Biochemist: One arginine stands out at this site, salt-bridged by one binder loop and hydrogen-bonded by the backbone of another. It belongs to our target, small ribosomal subunit protein bS20 from Gammaproteobacteria.

The target sequence: MANTAQARKRVRQADTRRLRNMSQNSSMRTIIKKFNKMIESNMIKEAKEFFTDVVKKVDTMVTKKLIHLNRASRLKSRLSKKLAAHSSK

The starting nanobody, numbered sequentially rather than by an antibody scheme: QVQLVESGGRLVQTGGSLRLSCAASGDVSKIGDMGWFRQAPGKEREFVAAIEVQFEFPYYADSVAGRFTISRDNAKNTVALQMNSLKPEDTAIYYCAAASESSPDEDWDYWGQGTQVTVSS

The predicted pose of the binder on its target:
């Protein structure tokens, strides 16, 4: 009886975690798309300010174990490089 | 264990266009980035373009930005490089490359055998 109730609780918790993870991944994709659009629209000052939020979100996803640390490091490096390349203008 | 196979390299004229394709097979679930490098005669291998596959973030070398477009087909584990406004200096062997999501640096873990692109004047 107790083990069955705990099993049902664990299923509910797993479903909640899965939905939250999908939402976090979708949010990250949206943030990256916004960042790219700022750069492509030559809104470099805005992109520089927004970059702080992007890095914070990437780091948060690592803390939540939603992405691997090394994937986050590579992503941050690529985002920073893209911003730097357009900032020289 | 990832295998990469390039296709599409050929002879084209200056100003022309060409599309390269790279198919990944094997343990593809752990790929973090896929992309392209090139090596011209007498030069070191250089980065061309890549895409981070989970968030679909494309990035390019300055020399090709605006002329080349990288895209990904998730259903086929395939990346494509659309090359427009080709110049003689784009002549090279083009290599598909992939990095594991867990790779600790800018190392690219897997490489194809290359496909020759020749741009004639």
């Amino acid at each position: 009886m107790a083990n069955t109730a705990q099993a049902r609780k664990r299923v509910r918790q797993a479903d909640t975690r899965r939905l939250r993870n999908m939402s976090q991944n979708s949010s990250m994709r949206t943030i990256i798309k916004k960042f790219n659009k700022m750069i492509e629209s030559n809104m470099i000052k805005e992109a520089k300010e927004f970059f702080t939020d992007v890095v914070k979100k990437v780091d948060t996803m690592v803390t939540k174990k939603l992405i691997h640390l090394n994937r986050a490091s590579r992503l941050k490096s690529r985002l920073s490089k893209k911003l730097a390349a357009h900032s020289s203008k | 264990q990832v295998q990469l196979v390039e296709s599409g390299g050929r002879l084209v004229q200056t100003g022309g266009s060409l599309r390269l394709s790279c198919a990944a097979s094997g343990d593809v679930s752990k790929i973090g980035d896929m992309g392209w490098f090139r090596q011209a005669p007498g030069k070191e291998r250089e980065f061309v373009a890549a895409i981070e596959v989970q968030f679909e973030f494309p990035y390019y070398a300055d020399s090709v930005a605006g002329r080349f477009t990288i895209s990904r087909d998730n259903a086929k584990n395939t990346v494509a490089l659309q090359m427009n406004s080709l110049k003689p200096e784009d002549t090279a062997i083009y290599y598909c490359a992939a990095a594991s999501e867990s790779s600790p640096d800018e190392d690219w873990d897997y490489w194809g055998q290359g496909t020759q692109v020749t741009v004639s004047s």

Structural biologist: That is the target's Arg74, on a mostly helical surface with basic and hydrophobic patches. The structures are computed, and every change in binding is a model's estimate, not a measurement.

Biochemist: Taking the best design so far as the reference, what does the binder replacement F57L do? Phe57, in CDR2, lies against target Ile32, Asn36, Leu75, Arg78, Leu79 and Lys82.

Structural biologist: It is predicted to be harmless, but no gain, so the reference stays. Leucine keeps only Ile32. Binder Gln54 and Phe55 rearrange their contacts, which may compensate.

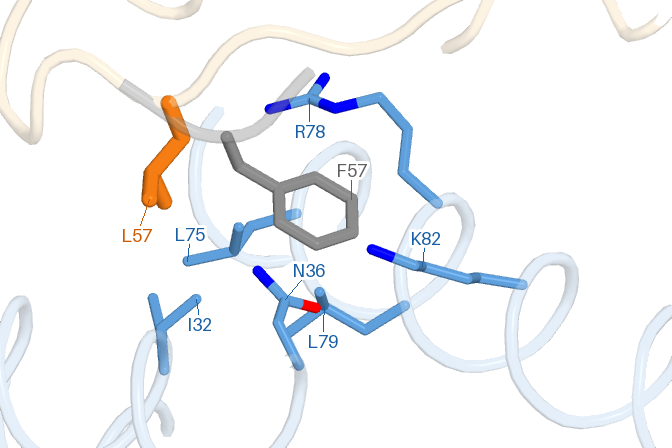
F57L near target Ile32, Leu75 and Leu79, with the old side chain gray, the new one orange and target residues blue. The close-ups each come from a single predicted structure, whose polar contacts are dashed; the description keeps to bonds found in a majority of the models.

Biochemist: And F55Y with Y59P? Phe55 nestles among target Met28, Ile32, Met61, Ile67 and Leu75, while Tyr59 rests on and hydrogen-bonds to target Arg78.

Structural biologist: The pair is predicted to be very harmful, and the variant cannot be placed reliably. Proline might distort CDR2, but the two effects are not separated.

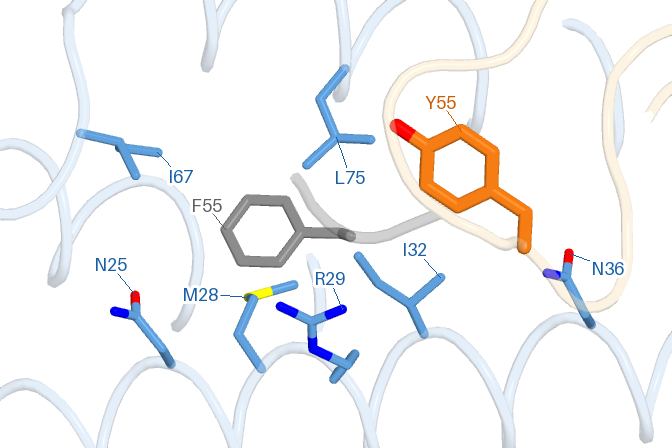
F55Y laid onto the earlier design's pose, near target Met28, Ile32 and Ile67.

Biochemist: What about F55L alone, in that same hydrophobic patch?

Structural biologist: Harmful, in the prediction, and the binding position becomes uncertain. Leucine may be too small to replace the ring.

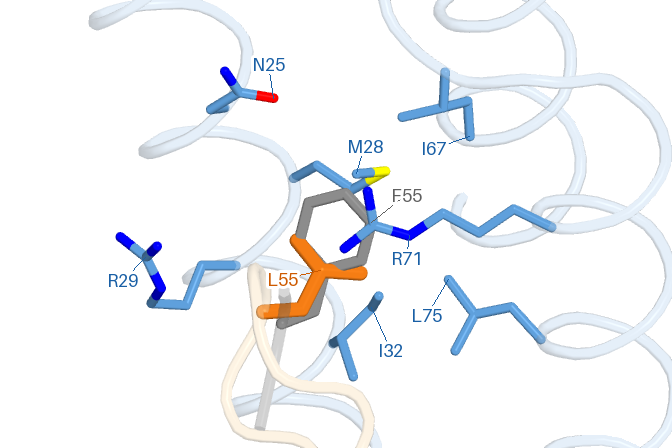
F55L near target Met28, Ile32, Ile67 and Leu75.

Biochemist: Suppose F55N goes into that patch along with E52H, where Glu52 salt-bridges to target Arg71.

Structural biologist: That is predicted to be very harmful, with no dependable placement. Losing the ring or the negative charge could each explain it.

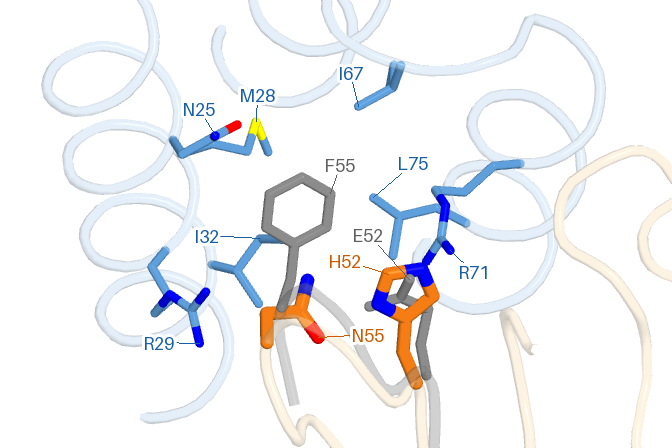
F55N and E52H laid onto the earlier design's pose, near target Ile32, Ile67 and Arg71.

Biochemist: In CDR3, Pro104 only grazes target Asn70. How does P104K fare?

Structural biologist: It is predicted to be helpful and joins the reference. Lysine merely brushes target Asn70 and Arg74, so contacts don't explain the gain. Removing proline may free the loop.

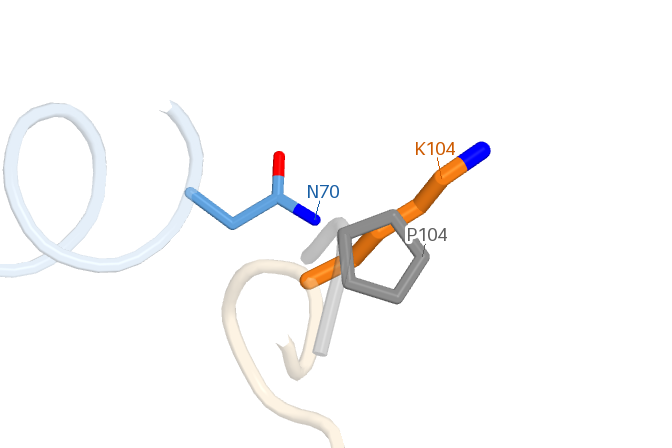
P104K beside target Asn70.

Biochemist: Y59F with E106L? Tyr59 bonds to target Arg78, and Glu106 pairs with target Lys81.

Structural biologist: Together they are predicted to be very harmful, leaving the binding position unclear. Both remove polar groups facing basic residues, and either could be responsible.

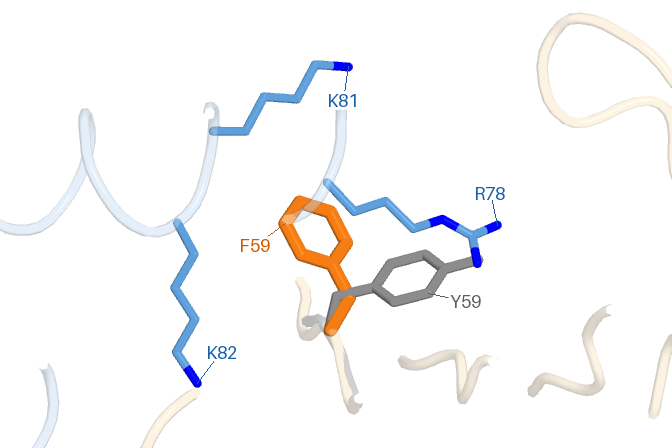
Y59F near target Arg78, Lys81 and Lys82.

Biochemist: Ser103 hydrogen-bonds through its backbone to target Arg74. What does S103T do?

Structural biologist: This one is predicted to be harmless, and the reference keeps serine. The backbone bond survives, so an extra methyl apparently fits. Binder Glu101 gains packing on target Arg71, while binder Asp105 loses a salt bridge to target Arg78.

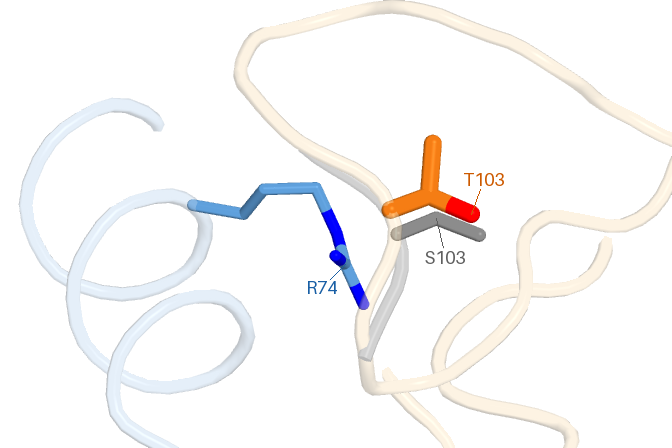
S103T beside target Arg74.

Biochemist: And G32T in CDR1? Gly32 hardly reaches target Arg71 and Arg74.

Structural biologist: It is predicted to be helpful and is carried forward. Threonine leans on Arg71 and hydrogen-bonds to Arg74, probably filling space that glycine leaves empty. Binder Glu101 also gains contacts with target His68 and Arg71, although binder Ile31 loses its backbone bond to Arg71.

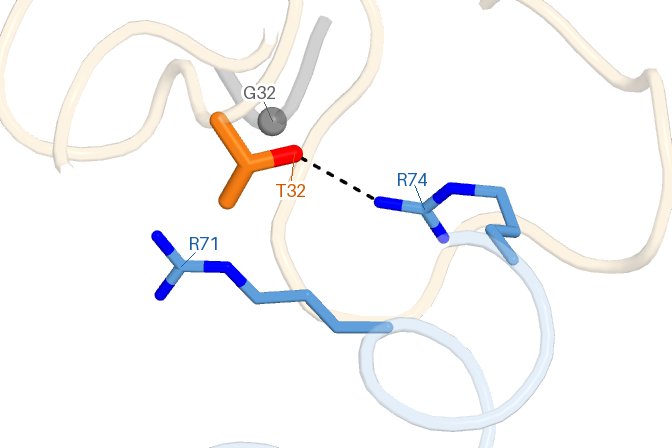
G32T with target Arg71 and Arg74.

Biochemist: In this reference, Tyr59 simply packs against target Arg78. What about Y59N?

Structural biologist: The prediction calls it harmful. Asparagine still touches Arg78 and bonds to its backbone, but a small amide is probably a poor substitute for a broad ring against arginine.

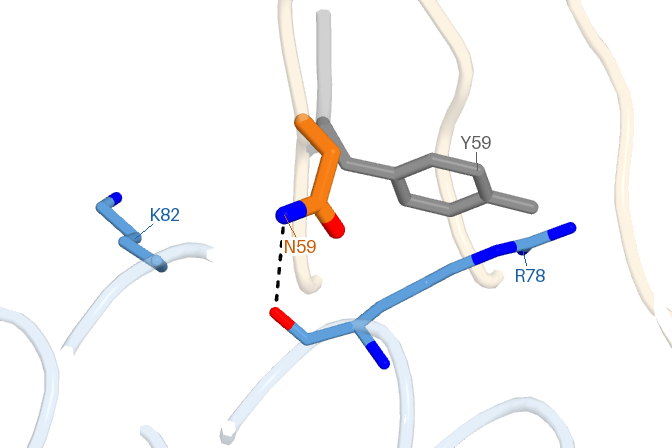
Y59N near target Arg78 and Lys82.

Biochemist: S103D puts an acid where serine's backbone holds target Arg74. The result?

Structural biologist: It is predicted to be very harmful. No trustworthy arrangement emerges, so contacts offer no explanation.

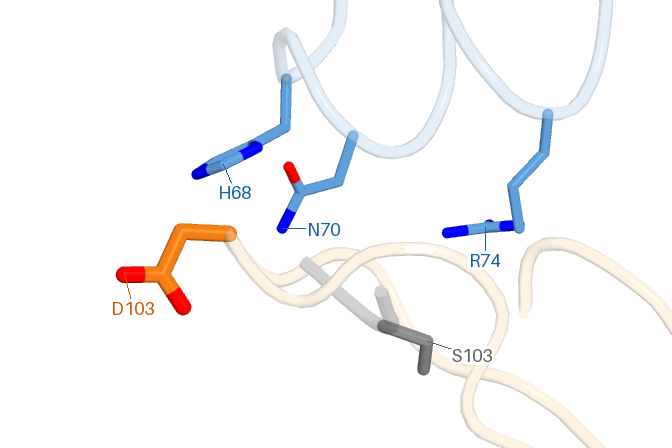
S103D laid onto the earlier design's pose, near target His68, Asn70 and Arg74.

Biochemist: How does F57L behave in the current reference, where Phe57 covers target Ile32, Asn36, Arg78, Leu79 and Lys82?

Structural biologist: Here it is predicted to be harmful. Leucine only skims target Asn36, Leu75 and Leu79, and binder Phe55 loses target Ile67. Whether the smaller side chain is tolerated seems to depend on the surrounding design.

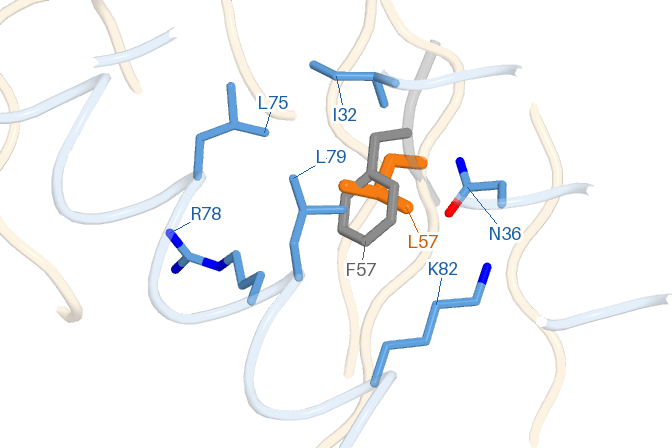
F57L near target Asn36, Leu75 and Leu79.

Biochemist: Take S102R with D105G. Ser102 packs on target His68 and makes a backbone bond to target Asn70. Asp105 only brushes target Arg74 and Arg78.

Structural biologist: The combination is predicted to be helpful, and both enter the reference. Arg102 keeps serine's contacts and adds a hydrogen bond to His68, while Gly105 stays at the fringe. The new bond or a more flexible loop could account for it, so neither replacement gets sole credit.

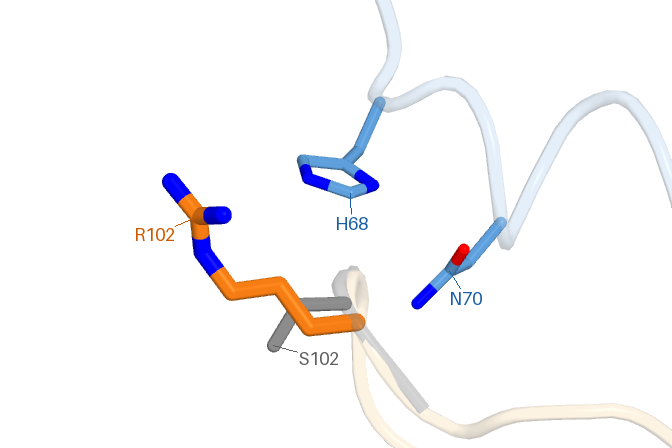
S102R with target His68 and Asn70.

Biochemist: And F57L with R102M? Phe57 has the same five partners, and Arg102 holds target His68 and Asn70.

Structural biologist: That variant is predicted to be harmful. Leucine packs only on target Ile32 and Leu79. Methionine retains the packing and backbone bond but loses the hydrogen bond to His68. Either loss may matter.

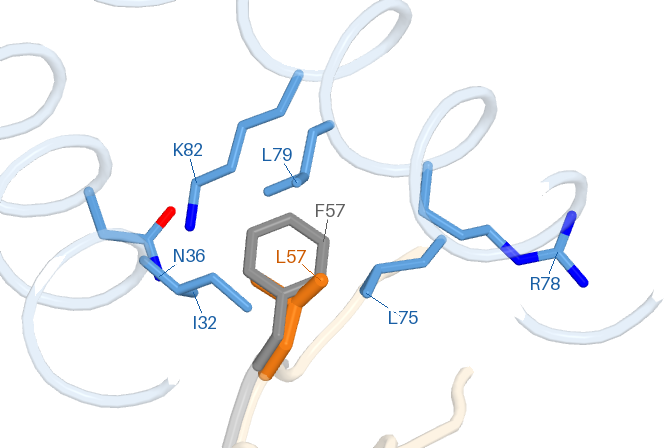
F57L near target Ile32, Arg78 and Leu79.

Biochemist: What of E52Q with R102L, altering the salt bridge to target Arg71 and the grip on target His68?

Structural biologist: Very harmful, as predicted, with no reliable placement. Glutamine lacks the charge and leucine's side chain cannot hydrogen-bond, but their shares are unknown.

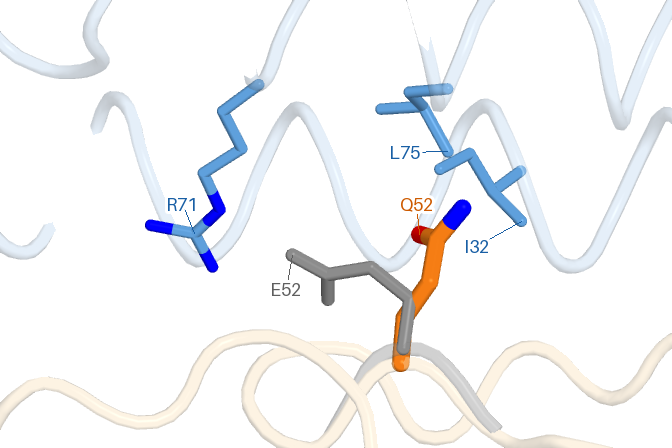
E52Q laid onto the earlier design's pose, near target Ile32, Arg71 and Leu75.

Biochemist: S103Y, at the serine whose backbone bonds to target Arg74?

Structural biologist: It is predicted to be very harmful. Tyrosine keeps that bond and adds packing on Arg74, so the contacts don't account for the drop. Its bulk may strain the loop.

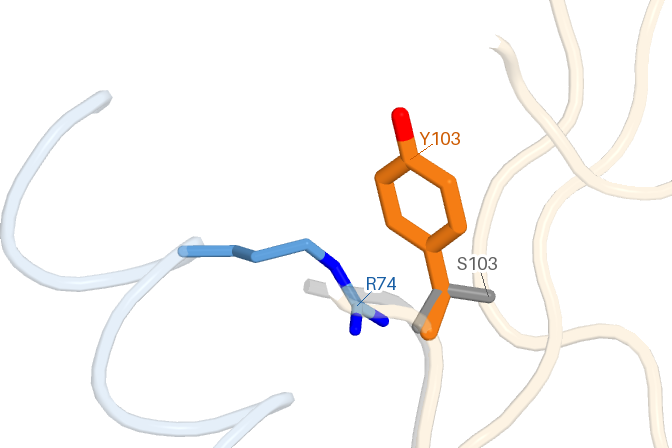
S103Y beside target Arg74.

Biochemist: What about F55Y by itself? Phe55 still sits among target Met28, Ile32, Met61, Ile67 and Leu75.

Structural biologist: This replacement is predicted to be helpful and joins the reference. Tyrosine gives up Met61 and Leu75, but adds packing on target Asn25 and Arg29 and a hydrogen bond to Asn25. Binder Glu56 gains a salt bridge to target Lys33. A ring with a polar tip seems to suit the patch's edge. That points toward proline in the earlier pairing with Y59P, although the background has also changed.

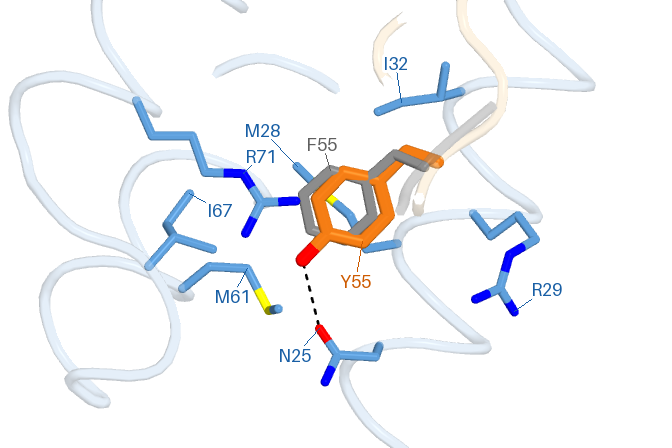
F55Y near target Asn25, Met28, Arg29, Ile32 and Ile67.

Biochemist: Thr32 packs on target Arg71 and bonds to target Arg74. How does T32D compare?

Structural biologist: It is predicted to be harmful, although aspartate salt-bridges to both arginines. Binder Asp33 loses its bridge to target Arg78, Tyr55 loses target Ile67, and Glu101 loses a bond to target His68. Those losses may outweigh the new pairs.

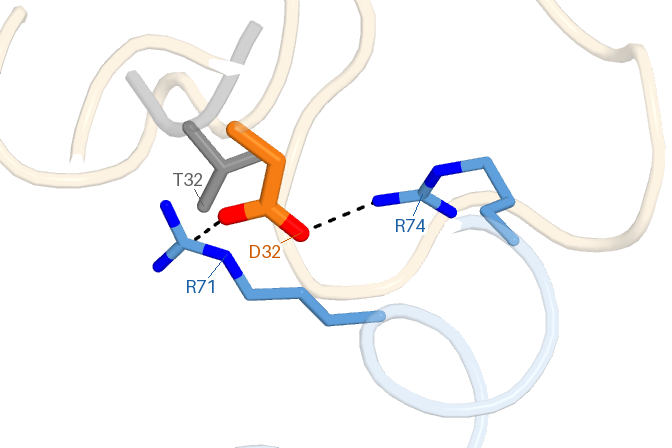
T32D with target Arg71 and Arg74.

Biochemist: And Y59E, where tyrosine again both packs on and bonds to target Arg78?

Structural biologist: The model predicts it to be very harmful. Glutamate still lies against Arg78 and pairs with it and with target Lys81, but binder Glu56 loses target Lys33, and Gly105 loses a backbone bond to Arg78. Charge apparently cannot stand in for tyrosine here.

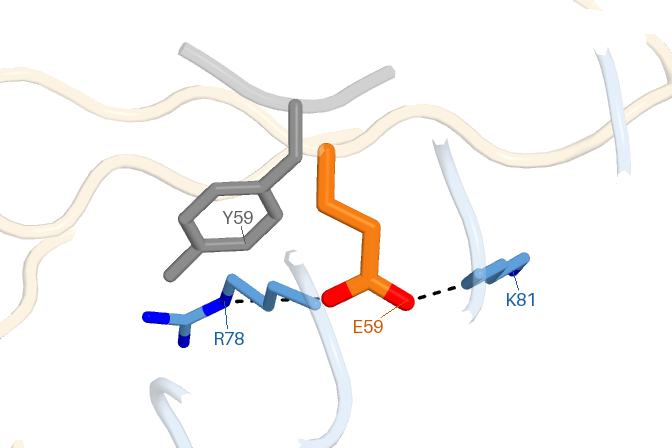
Y59E with target Arg78 and Lys81.

Biochemist: What does S103D do in this reference, where serine still holds target Arg74 through its backbone?

Structural biologist: It is predicted to be harmful. Aspartate keeps that bond but gains no salt bridge. Binder Asp33 and Gly105 lose their bonds to target Arg78, and Glu101 loses packing on target Arg71. An extra acid may unsettle the neighboring contacts.

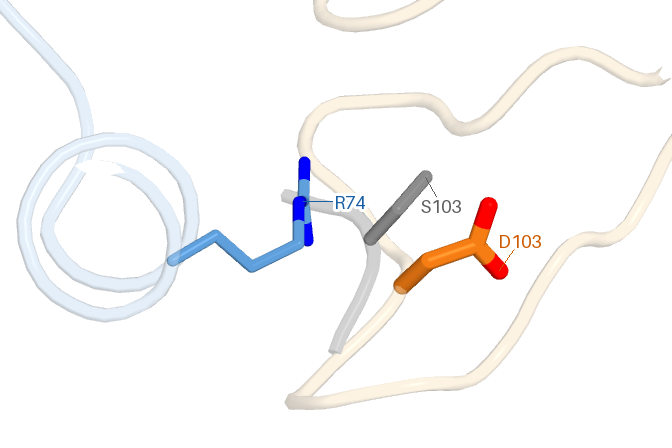
S103D beside target Arg74.

Biochemist: Which design comes out best overall?

Structural biologist: The one carrying G32T, F55Y, S102R, P104K and D105G. It is predicted to bind far better than the start, with a confidently modelled interface.

Its sequence: QVQLVESGGRLVQTGGSLRLSCAASGDVSKITDMGWFRQAPGKEREFVAAIEVQYEFPYYADSVAGRFTISRDNAKNTVALQMNSLKPEDTAIYYCAAASERSKGEDWDYWGQGTQVTVSS

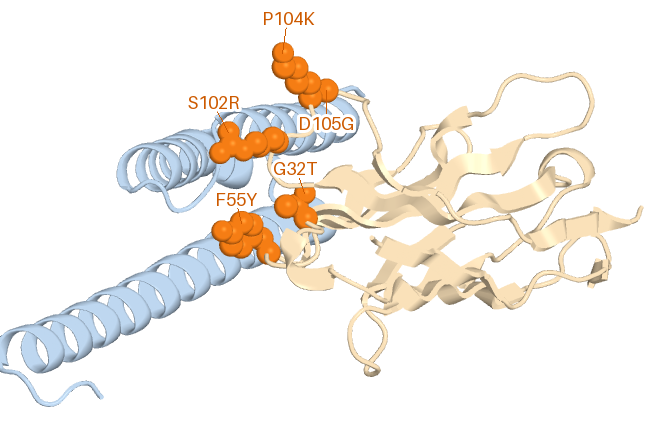
The whole final complex, with the target pale blue, the binder pale orange and side chains that differ from the start as orange spheres.

Biochemist: So what does this target want from a binder?

Structural biologist: The predictions favor aromatic side chains in CDR2: Tyr55 between the hydrophobic patch and target Asn25, Phe57 across target Ile32 and Leu79, and Tyr59 against target Arg78. They also favor threonine at binder position 32 and a small, neutral residue at 103. Lys104 helps for unclear reasons, and Arg102 and Gly105 help as a pair.

Binder Asp33, Glu52 and Glu101 supply salt bridges to the target's arginines, though none is replaced on its own, and the CDR3 backbone holds target Asn70, Arg71, Arg74 and Arg78. Avoid shrinking the rings, adding bulk at 103, or putting acids at 32, 59 or 103. Basic as this surface is, the predictions favor packing and hydrogen bonds over extra negative charge at those positions.